The starting design is a nanobody (VHH) of 116 residues, modelled against a DUF2188 domain-containing protein from Algoriphagus. The target sequence may be just one domain of that protein.

Target sequence: MSTKDISGDLKKKFMESIEFHKDHVHVVEMSEGWVIKREGSKKTIQTASSQEAAMKAIHELKNVSKVYVHPKVGDISIEKME

Starting nanobody: QVQLVESGGGLVQPGGRLRLSCAASGFTDYIKGMQWYRQSPGTERELVAAILIGNGRTDYGDSVKGRFTISRDNAKTTVYLEMNSLKPEDTATYYCSAFLFIDDYWGRGTQVTVSS

Predicted starting complex, target first:
Amino acid sequence: MSTKDISGDLKKKFMESIEFHKDHVHVVEMSEGWVIKREGSKKTIQTASSQEAAMKAIHELKNVSKVYVHPKVGDISIEKME
Amino acid sequence: QVQLVESGGGLVQPGGRLRLSCAASGFTDYIKGMQWYRQSPGTERELVAAILIGNGRTDYGDSVKGRFTISRDNAKTTVYLEMNSLKPEDTATYYCSAFLFIDDYWGRGTQVTVSS
């Protein structure tokens, strides 16, 4: 049995134990714009040219209760949906 | 950004014990979990212990279960790895990791050498 197999199983159990809020969305500033992702997922849902454009795109998504904004510099901020 | 600083590594004889510390600073309020990994040259990084910051639940790799204990301080910004009954195969660089929402953050590592 290789240590890779054991580490993979342990990491999987660990990630499954984390309570991710699928209704929380993250807007992350990149060098060339902004990316939109669901909490717990590395998959980019959409990109936008500005924070404002990202927030407009998020309004069209279903099941969103909170938005976390991750600027390149500074603290993460929370924007509530209504 | 989260910064992680490991300490407590060193040279110890088989059967010995060490306590590693990992201090987190920066954006620590949103850390969901912290982990200890280890890596020997020429191998892939191995996850050895993990703790959920919110409720303190722990889990361990089979090779260290019963010998290593991960814990946290009350402020939830420092985690520890108590290593007992150390074996030569525990020799590795030990890395602290913190998981927030999407990504892991990594420390620079601390060397543990178990040698007779």

All structures and binding effects here are predicted by computation, not measured in a laboratory. Numbering runs sequentially along each chain rather than by an antibody scheme, and residues are the binder's unless marked as the target's.

One side of the nanobody rests on a target helix. Leu47 and Asp59 touch target Leu10, Ala50 and Leu52 meet target Phe14, and Gln35, Tyr37 and Asp104 make polar contacts with target Lys11. CDR3 extends toward the target's strands: Phe99 lies against target Met15, Ile18 and Phe20, while Phe101 and Ile102 meet target His26. In CDR1, Lys32 touches target Ile18, and Phe27 reaches a loop at target Asp75 and Ile76.

## Variant 1: position 52

Mutating Leu52 to Ile in CDR2 leaves the score about level, and the starting design stays. Both isomers contact target Phe14 and Ser17, so this spot on the helix seems indifferent to where the side chain branches.

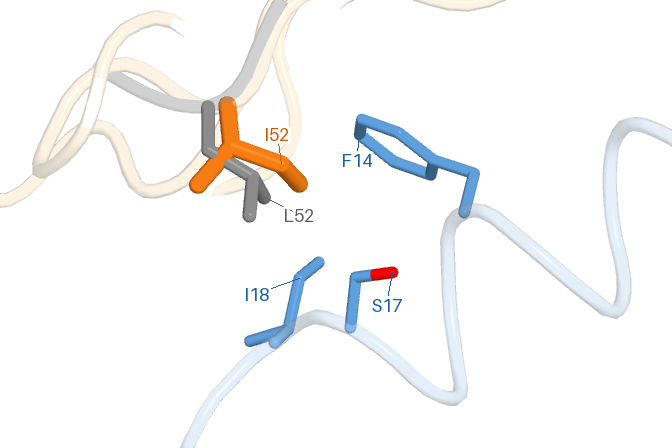
Leu52 to Ile beside target Phe14, Ser17 and Ile18, with the old side chain gray, the new one orange and target residues blue. Throughout, dashed lines are the polar contacts of just the one model drawn; the text counts only contacts that most of the models share.

## Variant 2: position 50

Ala50 to Tyr, also in CDR2, is superior by the score and gives the best design so far. Alanine reaches only target Phe14, whereas tyrosine spans target Leu10, Lys13 and Phe14. Phe99 also gains contact with target Phe14. The ring probably helps by covering helix surface that a methyl group leaves open.

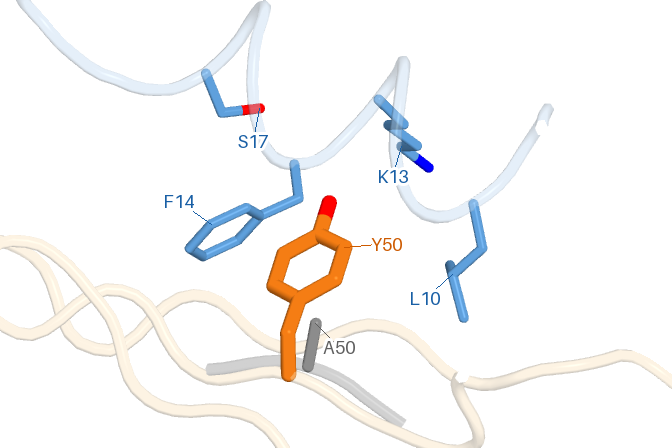
Ala50 to Tyr, with target Leu10, Lys13, Phe14 and Ser17.

## Variant 3: positions 33 and 54

Gly33 to Pro in CDR1 and Gly54 to Ser in CDR2 are together inferior by the score and are dropped. Proline rests on target Phe14 and Ile18, where glycine only grazed the former, and serine brushes target Glu19 from a previously unengaged position. Although the N-terminus gains contacts, Lys32 leaves target Ile18, Phe101 leaves target His26, and Leu47 loses a backbone hydrogen bond to target Ser7. These losses may outweigh the gains, but neither mutation can be singled out.

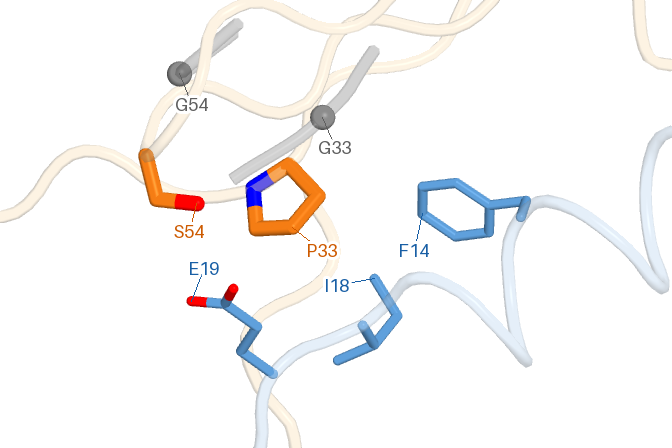
Gly33 to Pro and Gly54 to Ser, with target Phe14, Ile18 and Glu19.

## Variant 4: positions 32 and 50

Combining Lys32 to Glu with Tyr50 to Leu gives a variant far inferior by the score. Lys32 had touched target Ile18, and Tyr50 the helix. The pair reverses a charge and removes a ring, but the variant cannot be placed reliably on the target, so no new contacts can explain the drop.

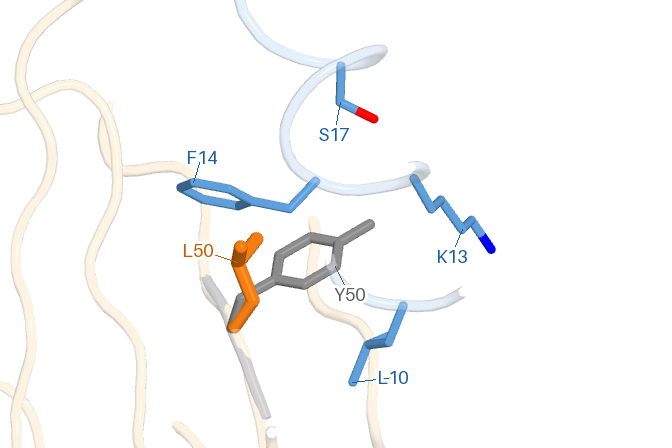
Tyr50 to Leu, with the variant laid onto the earlier design's pose beside target Leu10, Lys13, Phe14 and Ser17.

## Variant 5: position 99

With Phe99 to Tyr in CDR3, the score is essentially unchanged, and phenylalanine stays. Either ring lies against target Phe14, Met15, Ile18 and Phe20. This hydrophobic patch appears to accept the hydroxyl without rewarding it.

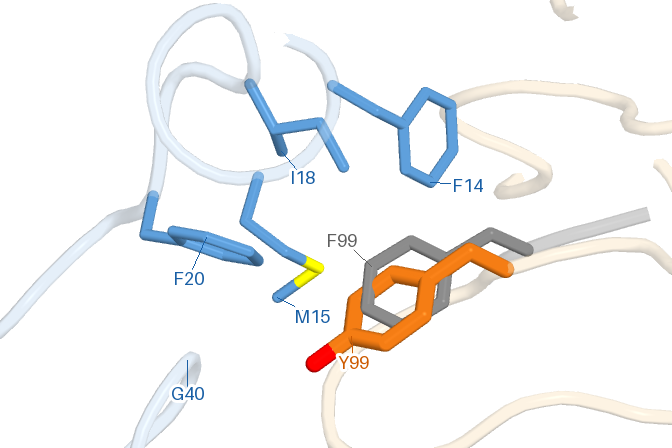
Phe99 to Tyr among target Phe14, Met15, Ile18, Phe20 and Gly40.

## Variant 6: position 103

Asp103 to Gln in CDR3 roughly ties with the best design so far and is not adopted. Neither residue holds a lasting contact with the target, which may be why removing the charge matters little.

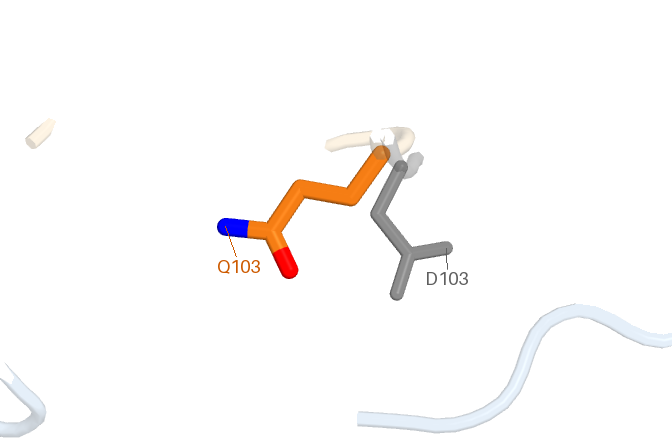
Asp103 to Gln, with no target residue close enough to draw.

## Variant 7: position 27

Changing Phe27 to Trp in CDR1 makes no clear difference to the score, so phenylalanine remains. The larger ring trades target Asp75 for target Ile76 and Ile78, and Phe101 also reaches target Ile76. Extra hydrophobic contact does not automatically improve predicted binding.

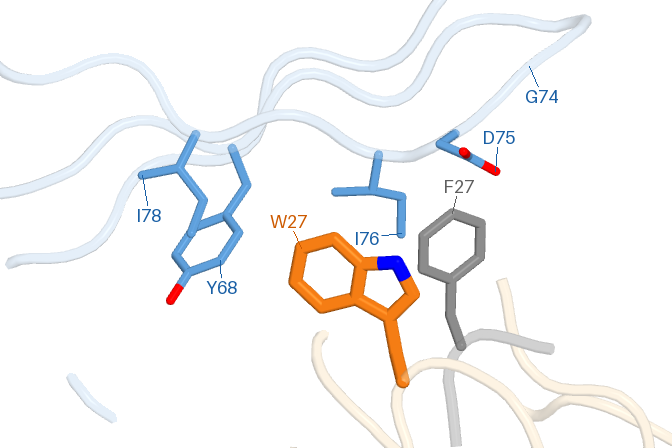
Phe27 to Trp near target Tyr68, Asp75, Ile76 and Ile78.

## Variant 8: positions 50 and 57

Tyr50 to Ala with Arg57 to Glu, both in CDR2, is inferior by the score. Alanine gives up target Leu10 and Lys13, and Phe99 loses target Phe14, undoing the gains of variant 2. Glu57 only skims target Ser17, where arginine had no stable contact. The missing ring is the likelier cause, though the charge reversal may contribute.

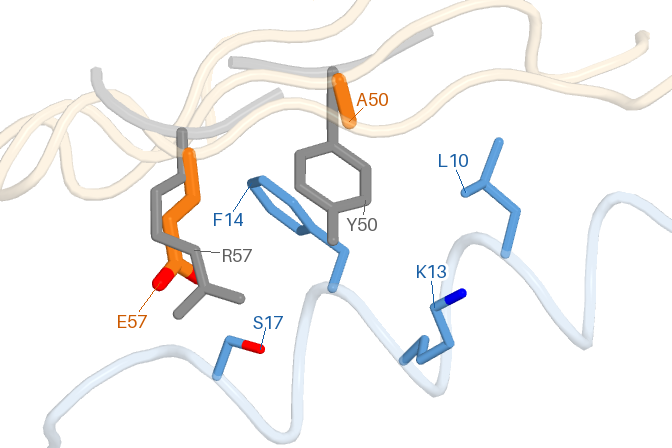
Tyr50 to Ala and Arg57 to Glu, with target Leu10, Lys13, Phe14 and Ser17.

## Variant 9: positions 30, 99 and 103

Tyr30 to Asp in CDR1 comes with Phe99 to Tyr and Asp103 to Gln. The result is superior by the score, and all three join Tyr50 in the best design so far.

Asp30 sits against target Tyr68, which tyrosine only grazed. Tyr99 keeps the hydrophobic patch apart from target Phe20, and Gln103 remains unengaged. Elsewhere, Gly26 forms a backbone hydrogen bond with target Ile76, Val2 touches the same residue, and Gln1 bonds to target Asp75. This closer fit may offset the losses, which include Tyr50 on target Lys13 and the salt bridge from Asp104 to target Lys11. Since the other two mutations are neutral alone, Asp30 is a plausible driver, but the combination may be needed.

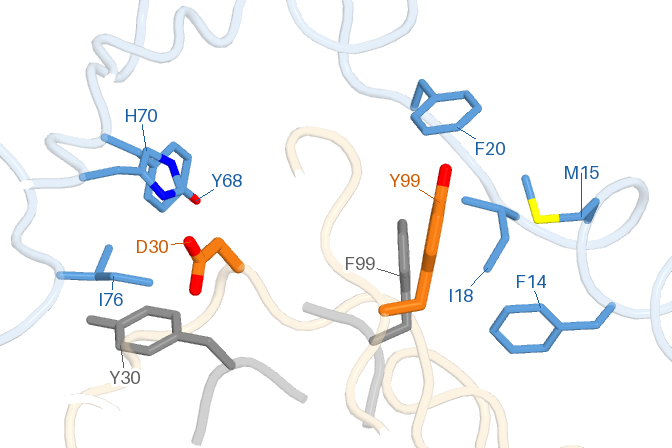
Phe99 to Tyr and Tyr30 to Asp, with target Phe14, Met15, Ile18, Phe20 and Tyr68.

## Variant 10: positions 26, 28 and 59

A variant carrying Gly26 to Tyr and Thr28 to Ser in CDR1, plus Asp59 to Asn in CDR2, is inferior by the score. Tyr26 loses the backbone bond to target Ile76, Ser28 lets go of target residues 76 to 78, and the N-terminus sheds contacts too. Asn59 still touches target Leu10 but, being neutral, cannot keep the salt bridge to target Lys13. Any of these losses could matter.

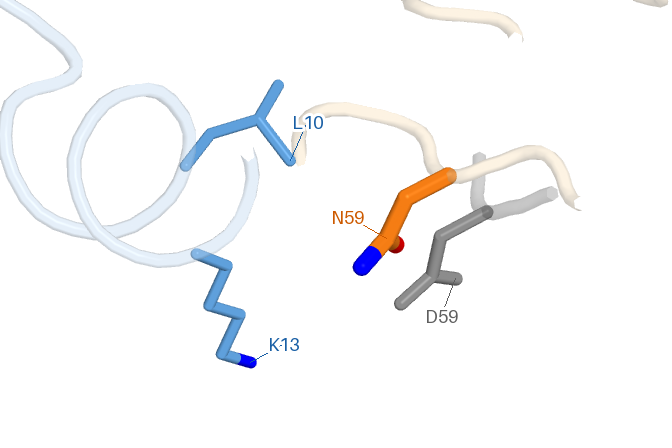
Asp59 to Asn beside target Leu10 and Lys13.

## Variant 11: positions 26, 29 and 33

Gly26 to Asp, Asp29 to Asn and Gly33 to Glu, all in CDR1, make the design far inferior by the score. The backbone bond to target Ile76 goes again. Asp29 had a salt bridge to target Lys66 and a hydrogen bond to target Tyr68, and asparagine keeps neither. Glu33 presses a charge against hydrophobic target Phe14 and Ile18, which is probably costly. Salt bridges gained by Asp30 and Asp104 do not rescue the variant.

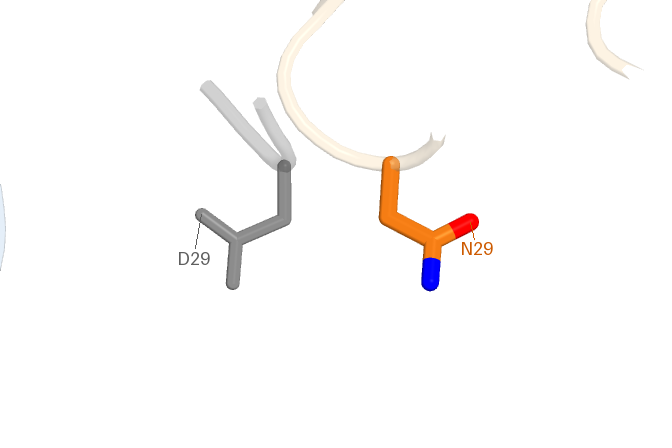
Asp29 to Asn, with the old binder laid onto the new pose and no target residue close enough to draw.

## Variant 12: positions 26, 30 and 101

Gly26 to Tyr, Asp30 to Tyr and Phe101 to Ile are jointly far inferior by the score. In CDR3, Phe101 had touched target Phe20, His26 and residues 38 to 41, whereas isoleucine retains only target Phe20 and Glu39. Tyr26 again lacks the backbone bond, while Tyr30 contacts target Tyr68 and Ile76. An underfilled site at 101 is a reasonable explanation, though it is not tested separately.

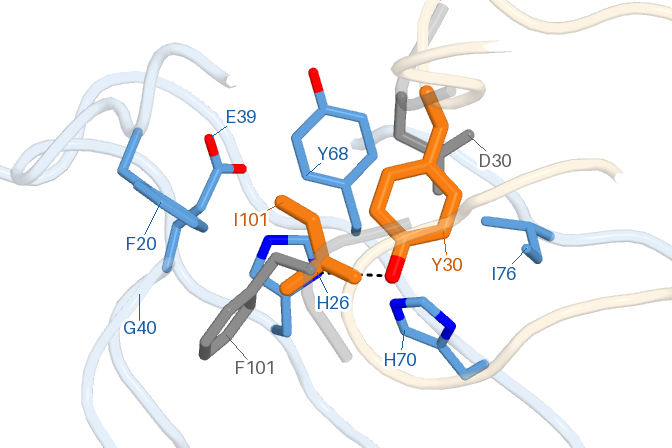
Phe101 to Ile and Asp30 to Tyr, with target Phe20, His26, Glu39, Tyr68 and Ile76.

## Variant 13: position 31

Ile31 to Ala in CDR1 proves inferior by the score. Neither side chain holds on to the target, yet Gly26 and Val2 lose target Ile76 and Gln1 loses its bond to target Gly74, while Lys32, Tyr99 and Phe101 gain contacts. Isoleucine may support the shape of CDR1, influencing the interface indirectly.

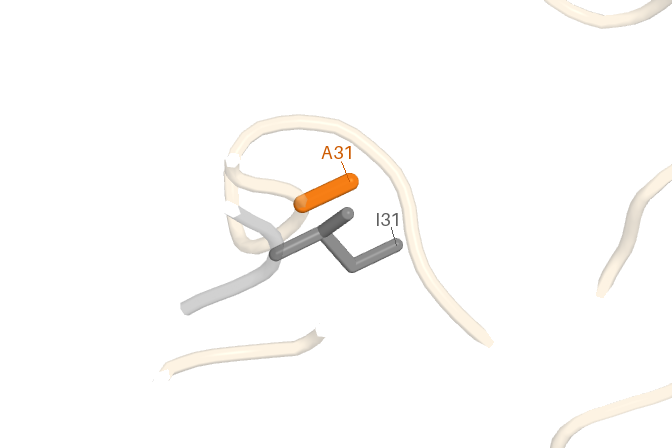
Ile31 to Ala, with no target residue near enough to show.

## Variant 14: positions 33 and 105

Pairing Gly33 to Pro with Tyr105 to Leu in CDR3 is superior by the score, and both enter the best design so far. Proline again lies on target Phe14 and Ile18, while leucine largely withdraws from target Ile76, which tyrosine had touched. Val2 takes over from Gly26 in backbone bonding to target Ile76 and adds target Ile78, as Gln1 loses its hydrogen bonds.

Proline makes the same contacts in the inferior variant 3, so they cannot alone explain the gain. The partner mutation or the surrounding design probably matters.

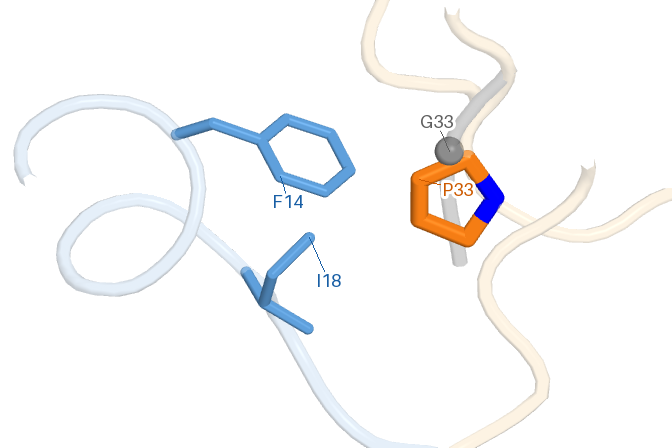
Gly33 to Pro beside target Phe14 and Ile18, with the old binder laid onto the new pose.

## Variant 15: position 50

On its own, Tyr50 to Met is inferior by the score. Methionine keeps target Leu10 and Phe14 but misses target Lys13, against which Asp59 also stops packing. As the alanine variants suggest, a broad, rigid ring seems to cover this helix face better.

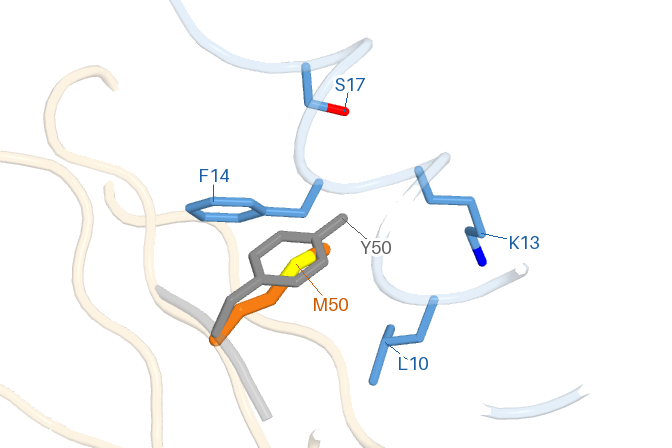
Tyr50 to Met, with target Leu10, Lys13, Phe14 and Ser17.

## Variant 16: positions 32 and 101

Lys32 to Leu together with Phe101 to Leu leaves the design far inferior by the score. In the best design so far, Lys32 hydrogen-bonds to target His24 and forms a salt bridge with target Glu39, while Phe101 contacts target Phe20, His26 and residues 39 to 41. Leucine supplies neither a charge nor a ring. With no trustworthy pose for the variant, however, the cause remains uncertain.

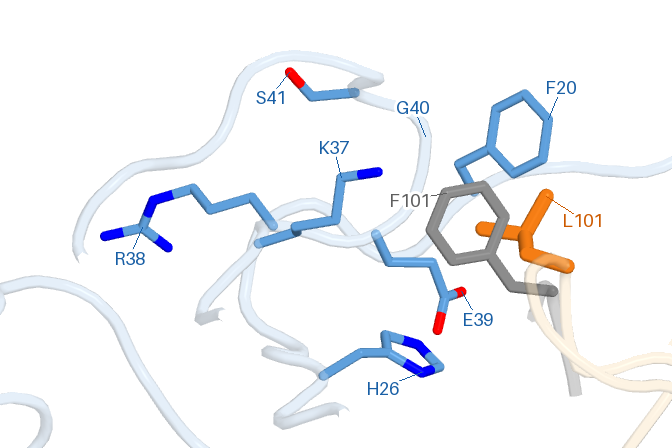
Phe101 to Leu, with target Phe20, His26 and residues 37 to 41.

## Variant 17: position 102

Mutating Ile102 to Thr in CDR3 yields a design inferior by the score. Isoleucine lies against target His26, Val28 and His70. Threonine keeps the first two and hydrogen-bonds to the third, while Phe101 loses target Ser41. The new bond apparently does not repay the loss of nonpolar bulk against these strands.

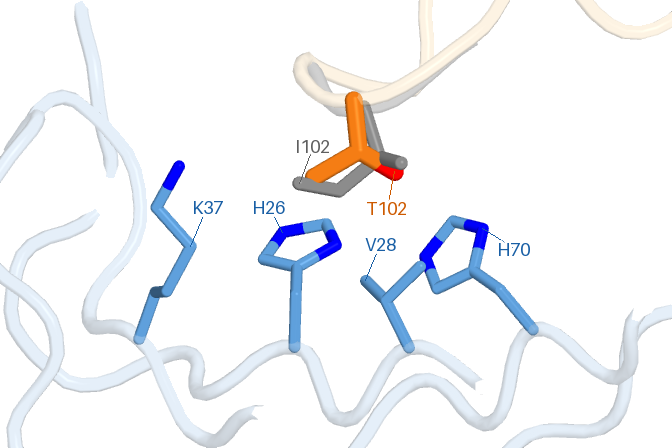
Ile102 to Thr, with target His26, Val28, Lys37 and His70.

## The resulting design

The overall best is variant 14, far superior to the start by the score and with a confidently predicted interface. It carries Tyr30 to Asp, Gly33 to Pro, Ala50 to Tyr, Phe99 to Tyr, Asp103 to Gln and Tyr105 to Leu.

Final nanobody: QVQLVESGGGLVQPGGRLRLSCAASGFTDDIKPMQWYRQSPGTERELVAYILIGNGRTDYGDSVKGRFTISRDNAKTTVYLEMNSLKPEDTATYYCSAYLFIQDLWGRGTQVTVSS

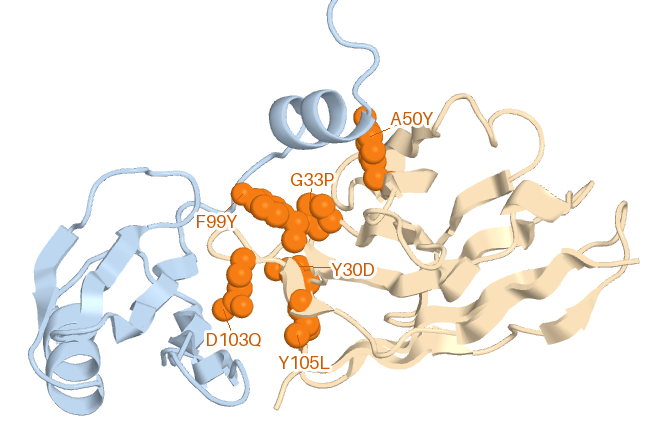
The whole final complex, with the target pale blue, the binder pale orange and side chains that differ from the start as orange spheres.

## What this target wants

Along the target helix, the predictions favor broad hydrophobic cover. Tyrosine at 50 has the clearest support, outperforming both alanine and methionine. Position 52 accepts leucine or isoleucine, position 99 accepts phenylalanine or tyrosine, and proline at 33 fits in some combinations. Polar partners border this patch, with Gln35 and Tyr37 bonding to target Lys11 and Asp59 pairing with target Lys13.

Around target His26, the predictions favor a nonpolar side chain at 102 and, on evidence from combined mutations, an aromatic ring at 101. The best design also matches charges, placing Lys32 at target Glu39 and Asp29 at target Lys66, and its Gln103 bonds to target His70. Backbone pairing with target Ile76, through Gly26 or Val2, accompanies both later improvements.

The predictions argue against trimming Ile31, making 102 polar or removing the ring at 50. More tentatively, since these mutations occur only in groups, they disfavor replacing Gly26, Lys32 or Phe101, neutralizing Asp29 or Asp59, and putting a charge at 33 against the target's hydrophobic patch.